How does a protein grip a surface made mostly of strands, where acidic side chains sit among hydrophobic and aromatic ones? Covering greasy groups is usually favorable, but polar groups that lose their water need new partners. That is the problem posed by this site on the Rho-binding antiterminator from Alteromonas sp. 5E99-2.

Target sequence: MISCSDYDYIELVCLYKMTVELHFEGFSIIGVAHDTKRNSELLEGIQLIIEDDVQWYPLDTLLAMTAITKNTFFQHLEFSH

Starting binder, a 118-residue nanobody: QVQLVEYGGGSVQAGGYLRLSCVASGSSVRRSALGWYRQAPGKERELVASISFTGYTVYADSVKGRFTISRDNAKNTVYLQMNSLKPEDTAVYYCAAVGRSPDTPDYWGQGTQVTVSS

Folding the sequences together gives this model.
Amino acid sequence: MISCSDYDYIELVCLYKMTVELHFEGFSIIGVAHDTKRNSELLEGIQLIIEDDVQWYPLDTLLAMTAITKNTFFQHLEFSH
Amino acid sequence: QVQLVEYGGGSVQAGGYLRLSCVASGSSVRRSALGWYRQAPGKERELVASISFTGYTVYADSVKGRFTISRDNAKNTVYLQMNSLKPEDTAVYYCAAVGRSPDTPDYWGQGTQVTVSS
Repeated sequence: MISCSDYDYIELVCLYKMTVELHFEGFSIIGVAHDTKRNSELLEGIQLIIEDDVQWYPLDTLLAMTAITKNTFFQHLEFSH
Repeated sequence: QVQLVEYGGGSVQAGGYLRLSCVASGSSVRRSALGWYRQAPGKERELVASISFTGYTVYADSVKGRFTISRDNAKNTVYLQMNSLKPEDTAVYYCAAVGRSPDTPDYWGQGTQVTVSS
């Protein structure tokens, strides 16, 4: 489970519909941050829009996030669990 | 149509160096993470290194400090600089592109042989 302060950045990218790259162990993906959602197993995740499709990714294994959208909040974040 | 073409394989003495490159083509992999995997005879294919579109890198423990992955997004080309090569680095090296799935890369090159003799 990511920290409360780290979760604020997840909500921020969704609020501003930022394009981000999410980094997992051995896997990275680019999409537009859409919303947060629990899956059927009640795990918290982030929804990305990728080429008009919504894809869900878990937050508990998210290692880092890089902003592609220029902004004043962050460029790159390493998440603590 | 996605194509991954590897260059730079060959034979070297232990302690030597090689530089691999892989040109990825196809609009569907333009922003994909790219990586290098290797397979020695009788062994399973293993991740060596990967690099995301924004430059986030992952290395296998066995190559950390010796190998460096990099990419040129304008050419959609990924490179693997292999220094301080050891006989145990001998394998077929494959370029790969990751799609939307976290499990395995969606696209693979044909592979290039790297042989390190003692």

All structures and binding effects here are computed predictions, not measurements. Numbering is sequential along each chain, without an antibody numbering scheme.

Initially, the binder's CDR2 loop hydrogen bonds to target E21, CDR1 touches target I30, and CDR3 reaches target F27 and the acidic E51 and D53. Each step makes replacements in the running best, beginning with this design.

## Step 1: Position 52

Q: Should I prioritize S to Y at position 52 when choosing binders to make?

A: No, predicted binding falls sharply. Binder S52, in CDR2, hydrogen bonds to target E21. With tyrosine, no reliable complex emerges, perhaps because the ring has too little room.

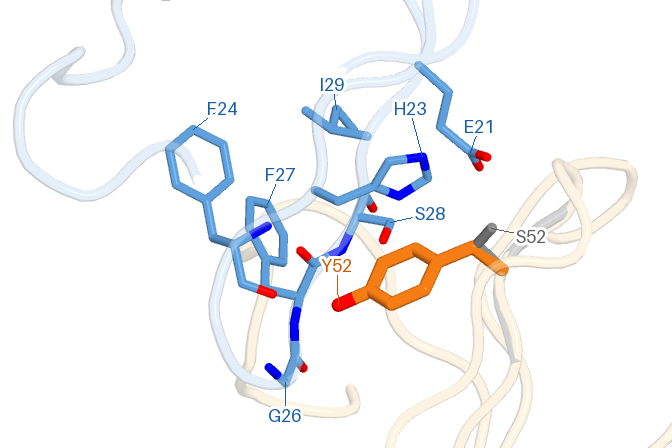
S to Y at position 52, overlaid on the earlier pose near target E21 and S28, with the old side chain gray, the new one orange and target residues blue. Here and below, any dashes link polar atoms that lie close in one sampled model; only those that persist from model to model count as bonds in the text.

## Step 2: Position 52

Q: Is S to G at position 52 a gain-of-affinity replacement?

A: Yes, predicted affinity improves. Glycine gives up the hydrogen bond and only grazes target E21 and S28. Binder A33 gains contact with target S28 and binder P102 with target Y57, while binder R100 stops packing against target I50. Removing the side chain may let neighboring surfaces settle together. G52 joins the running best.

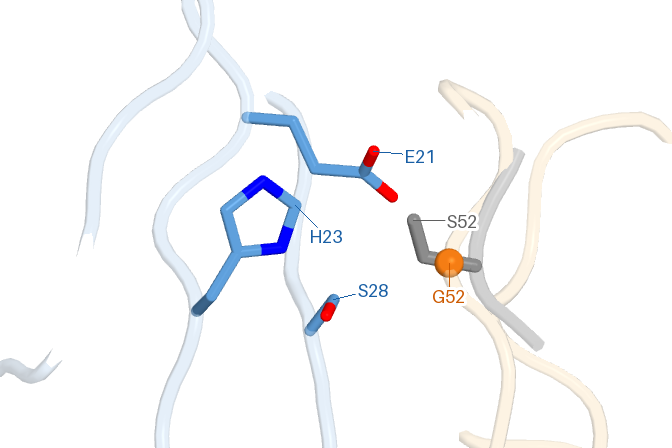
S to G at position 52, beside target E21, H23 and S28.

## Step 3: Position 33

Q: Does A to Y at position 33 make a tighter or looser binder than the running best?

A: Looser, in the prediction. This CDR1 alanine rests against target S28. Tyrosine also reaches target G26 and F27, but binder R100 loses its salt bridge to target E51, which may outweigh the added packing.

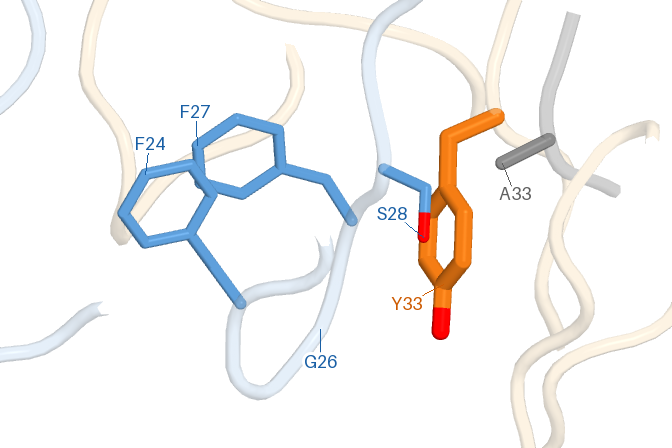
A to Y at position 33, with target G26, F27 and S28.

## Step 4: Position 54

Q: Does T to L at position 54 deserve priority?

A: No, expected binding drops steeply. Binder T54 hydrogen bonds to target E21 and T66 and packs against both, plus target I68. The leucine variant cannot be placed with confidence, possibly because it adds bulk and removes a hydroxyl.

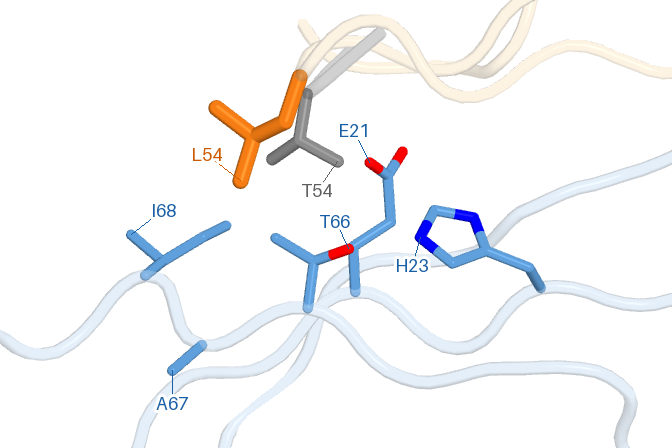
T to L at position 54, overlaid on the earlier pose near target E21, T66 and I68.

## Step 5: Positions 52 and 54

Q: Do G to P at position 52 and T to P at position 54 together raise affinity?

A: No, modelled affinity is far lower. Both original residues lie against target E21, and the variant has no dependable binding geometry. Proline restricts the backbone and lacks an amide hydrogen, so either replacement could disturb CDR2.

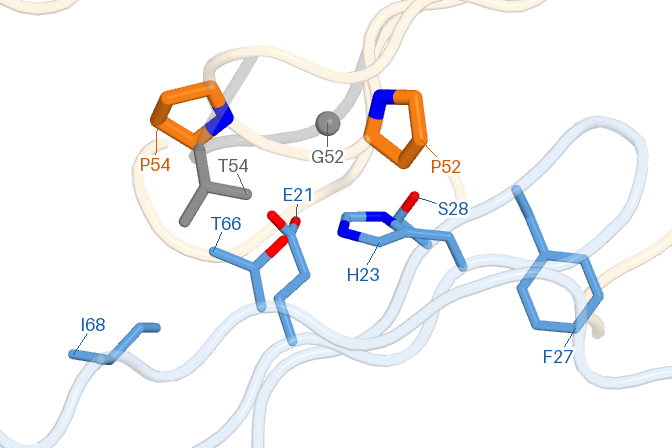
G to P at position 52 and T to P at position 54, overlaid on the earlier pose near target E21, S28 and T66.

## Step 6: Positions 53 and 102

Q: With F to H at position 53 and P to G at position 102, is binding tighter or looser?

A: Much looser, as computed. Binder F53 packs against target I30, and binder P102 against target F27 and Y57. The variant's placement is uncertain. A more polar ring or a floppier CDR3 could be responsible.

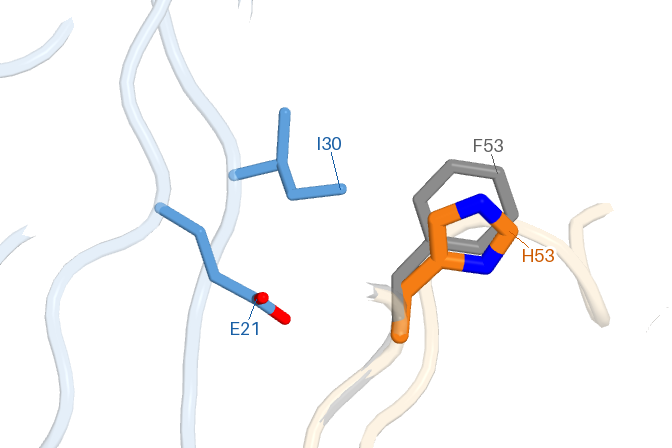
F to H at position 53, with target E21 and I30.

## Step 7: Position 56

Q: Should I prioritize Y to F at position 56?

A: There is no particular reason to, as predicted binding is about the same. Phenylalanine keeps this CDR2 position's contacts with target H23, A64 and H76 and adds target L63, while binder R100 regains target I50. The hydroxyl seems dispensable, but the running best keeps Y56.

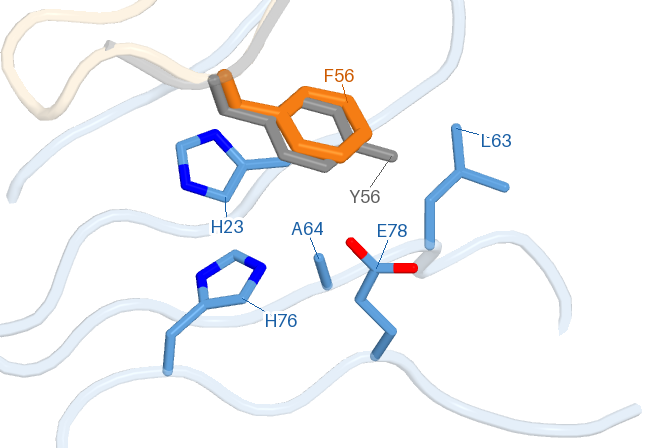
Y to F at position 56, among target H23, L63, A64 and H76.

## Step 8: Position 33

Q: Is A to L at position 33 a gain-of-affinity replacement?

A: No, it greatly reduces predicted affinity. Alanine fits against target S28, whereas leucine yields no trustworthy complex. Its branched side chain may be awkward in that space.

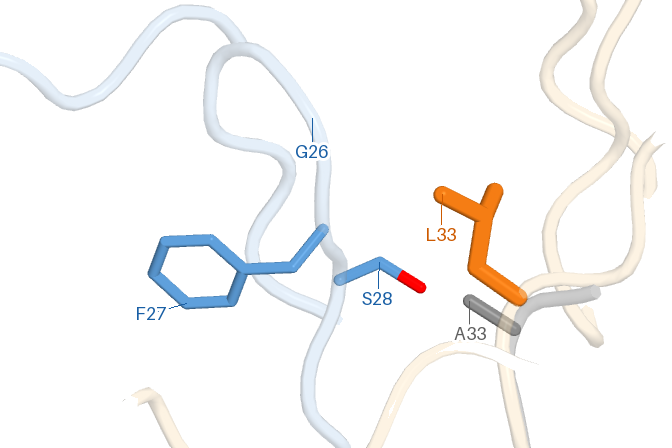
A to L at position 33, near target G26, F27 and S28.

## Step 9: Position 33

Q: Does A to V at position 33 tighten or loosen binding?

A: It is expected to loosen it greatly. Alanine's contact with target S28 gives way to an uncertain arrangement. Size alone cannot explain this, since the larger tyrosine does less harm, so shape may matter too.

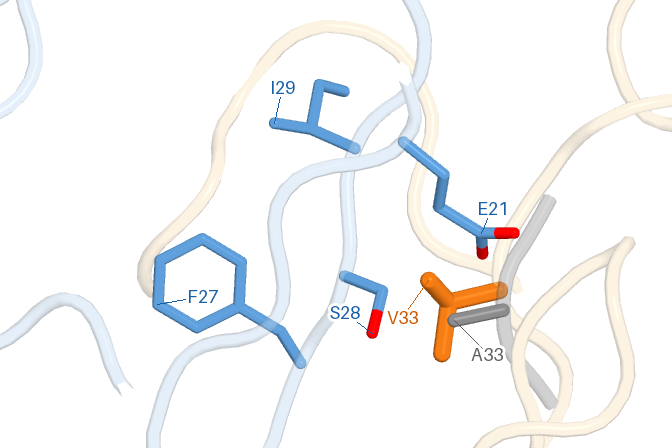
A to V at position 33, near target F27, S28 and I29.

## Step 10: Position 54

Q: Is T to S at position 54 worth prioritizing?

A: Not especially, since modelled binding hardly changes. Serine keeps the hydrogen bonds to target E21 but loses the one to target T66 and the packing against target E21 and I68. Binder S50 and V98 also leave target G26 and F27, respectively. A small side chain with a hydroxyl appears sufficient. T54 stays.

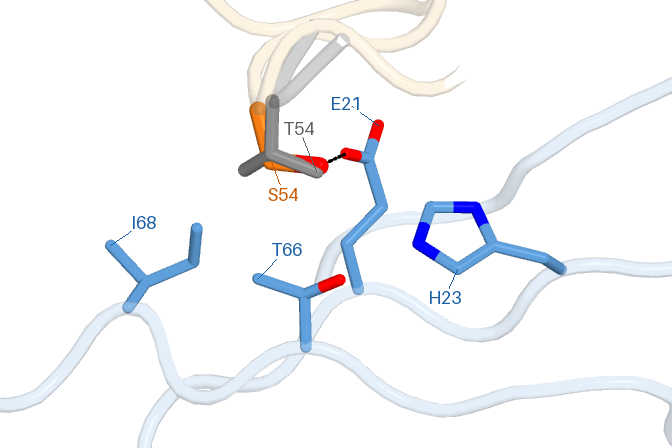
T to S at position 54, with target E21, T66 and I68.

## Step 11: Position 56

Q: Does Y to N at position 56 increase affinity?

A: No, computed affinity falls a long way. Tyrosine covers target H23, A64 and H76, while asparagine leaves the docking unresolved. Given that phenylalanine is tolerated, the ring's broad surface is probably what counts.

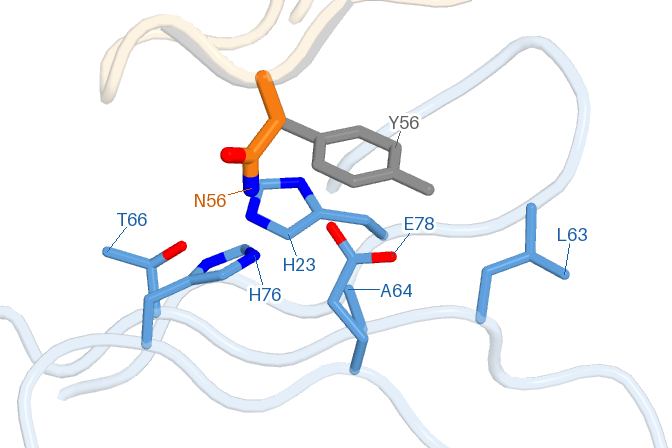
Y to N at position 56, overlaid on the earlier pose near target H23, A64 and H76.

## Step 12: Positions 31 and 33

Q: Do R to Y at position 31 and A to P at position 33 make a tighter or looser binder?

A: A far looser one is predicted. The original CDR1 residues touch target I30 and S28, respectively, and the variant finds no convincing fit. Proline may distort the loop, but the two effects cannot be separated.

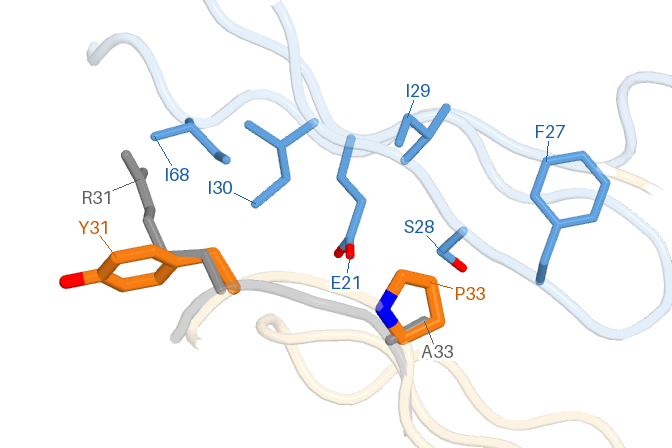
R to Y at position 31 and A to P at position 33, overlaid on the earlier pose near target S28 and I30.

## Step 13: Positions 54 and 102

Q: Should I prioritize T to K at position 54 with P to T at position 102?

A: No, expected binding is much weaker, and no reliable interface emerges. Lysine could in principle pair with target E21, but it replaces a compact hydrogen bonding partner. Losing the proline against target F27 and Y57 may also contribute.

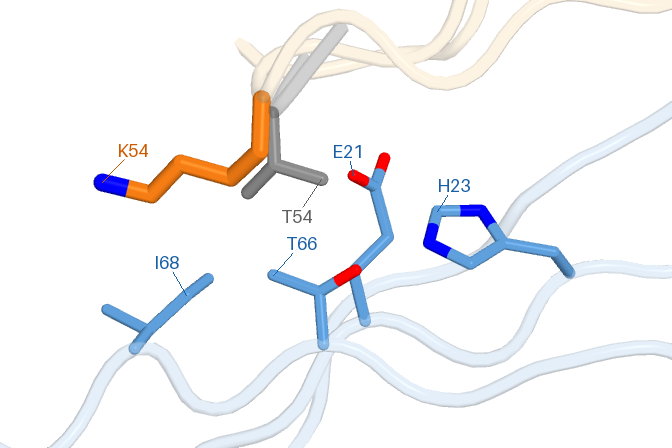
T to K at position 54, overlaid on the earlier pose near target E21, T66 and I68.

## Step 14: Positions 53 and 98

Q: Are F to Y at position 53 and V to Q at position 98 a gain-of-affinity pair?

A: Yes, predicted affinity improves greatly. Binder Y53 preserves the backbone hydrogen bond to target E21 and the packing against target I30. In CDR3, Q98 touches target F27 as valine does, and adds hydrogen bonds to the backbone of target G26 and S28.

Nearby, binder V58 meets target G26 and binder R100 regains target I50, while binder S50, Y56 and P102 lose contact with target G26, H76 and Y57, respectively. Glutamine's amide satisfying backbone groups is a plausible explanation, though neither replacement is tested alone. Both enter the running best.

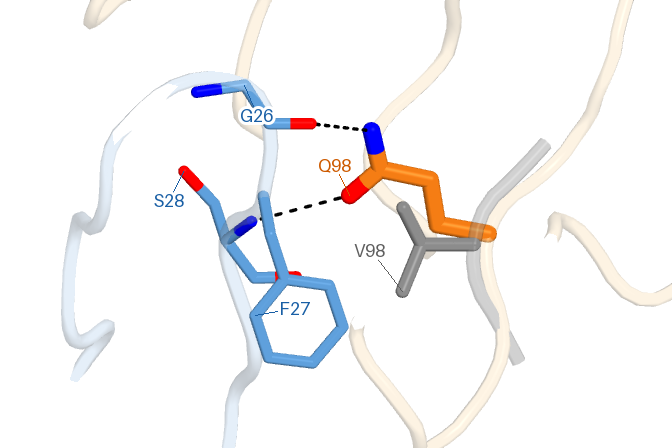
V to Q at position 98, with target G26, F27 and S28.

## Step 15: Position 100

Q: Is the binder with R to D at position 100 tighter or looser?

A: Far looser, by prediction. Binder R100 forms salt bridges with target E51 and D53, hydrogen bonds to the backbone of target I50, and packs against target I50 and Q55. Aspartate keeps only the position's backbone hydrogen bond to target Y57, although binder S50 regains target G26. Shorter reach and charge repulsion are likely causes.

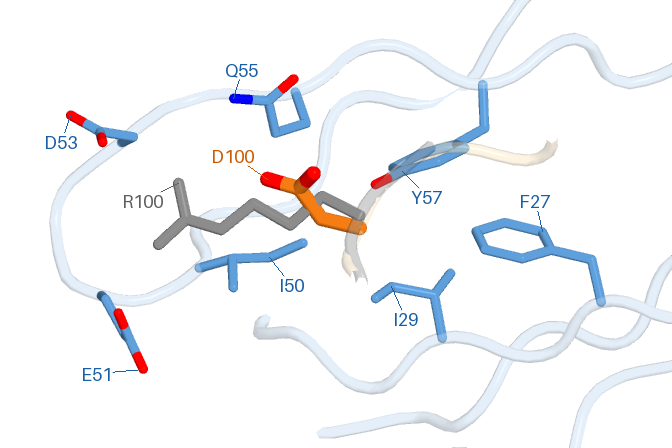
R to D at position 100, near target I50, E51, D53 and Y57.

## Step 16: Position 58

Q: Should I prioritize V to S at position 58?

A: Yes, predicted binding rises. This CDR2 valine leans on target G26, whereas serine hydrogen bonds to its backbone. Binder S50 and framework L47 now pack against that glycine, with S50 also bonding to its backbone. A smaller, polar side chain may let the target loop nestle closer. S58 is carried forward.

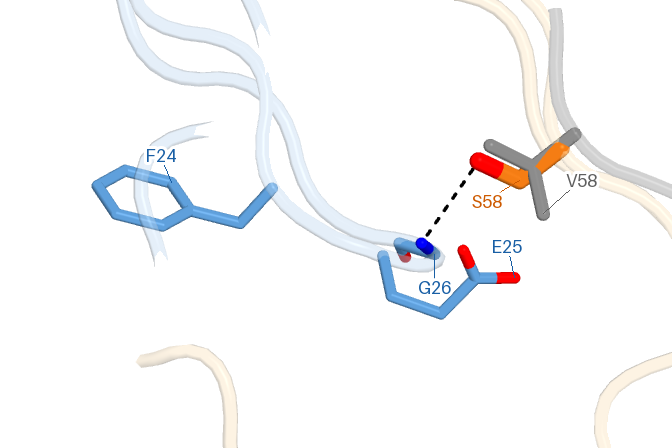
V to S at position 58, beside target F24, E25 and G26.

## Step 17: Position 52

Q: Is G to K at position 52 a gain-of-affinity replacement?

A: No, modelled affinity drops sharply. Glycine lightly brushes target E21 and S28. Lysine makes no consistent target contact, and the binder docks differently. As with tyrosine here, crowding is a reasonable inference.

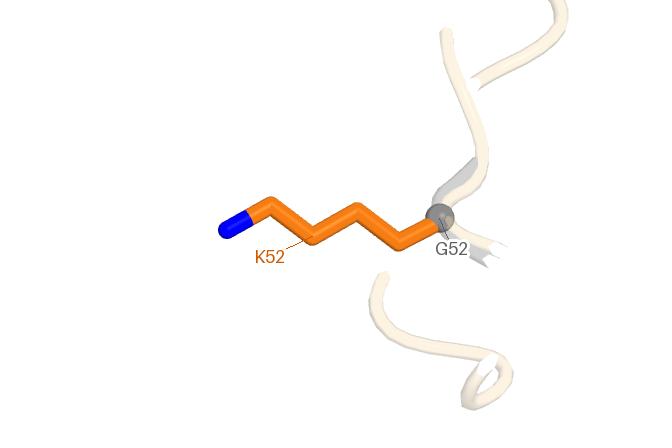
G to K at position 52, with the old binder overlaid on the new pose and no target residue near enough to draw.

## What this target wants

The overall best design: QVQLVEYGGGSVQAGGYLRLSCVASGSSVRRSALGWYRQAPGKERELVASIGYTGYTSYADSVKGRFTISRDNAKNTVYLQMNSLKPEDTAVYYCAAQGRSPDTPDYWGQGTQVTVSS

It carries S to G at position 52, F to Y at position 53, V to S at position 58 and V to Q at position 98. Its interface is confidently modelled, and its predicted binding is far better than the starting design's.

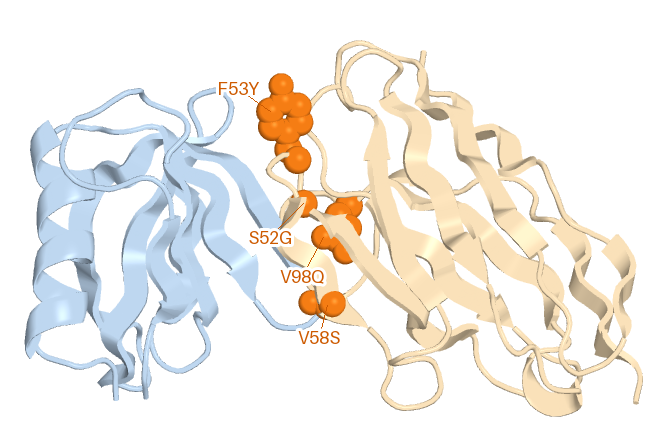
The final complex, with the target pale blue, the binder pale orange and side chains that differ from the start as orange spheres.

The predictions favor a compact CDR2 against target E21, with glycine at binder position 52 and threonine or serine at 54. They favor an aromatic ring at binder position 56 over target H23 and A64, alanine at 33 against target S28, and arginine at 100 facing target E51 and D53. The backbone around target G26 appears to suit polar partners: binder S58 and Q98, the latter supported only together with binder Y53 over target I30.

The predictions disfavor bulky side chains at binder positions 52 and 54, larger replacements at 33, loss of the ring at 56 and negative charge at 100. Adding prolines to CDR1 or CDR2, or replacing binder P102, also looks risky, though that evidence comes only from paired replacements.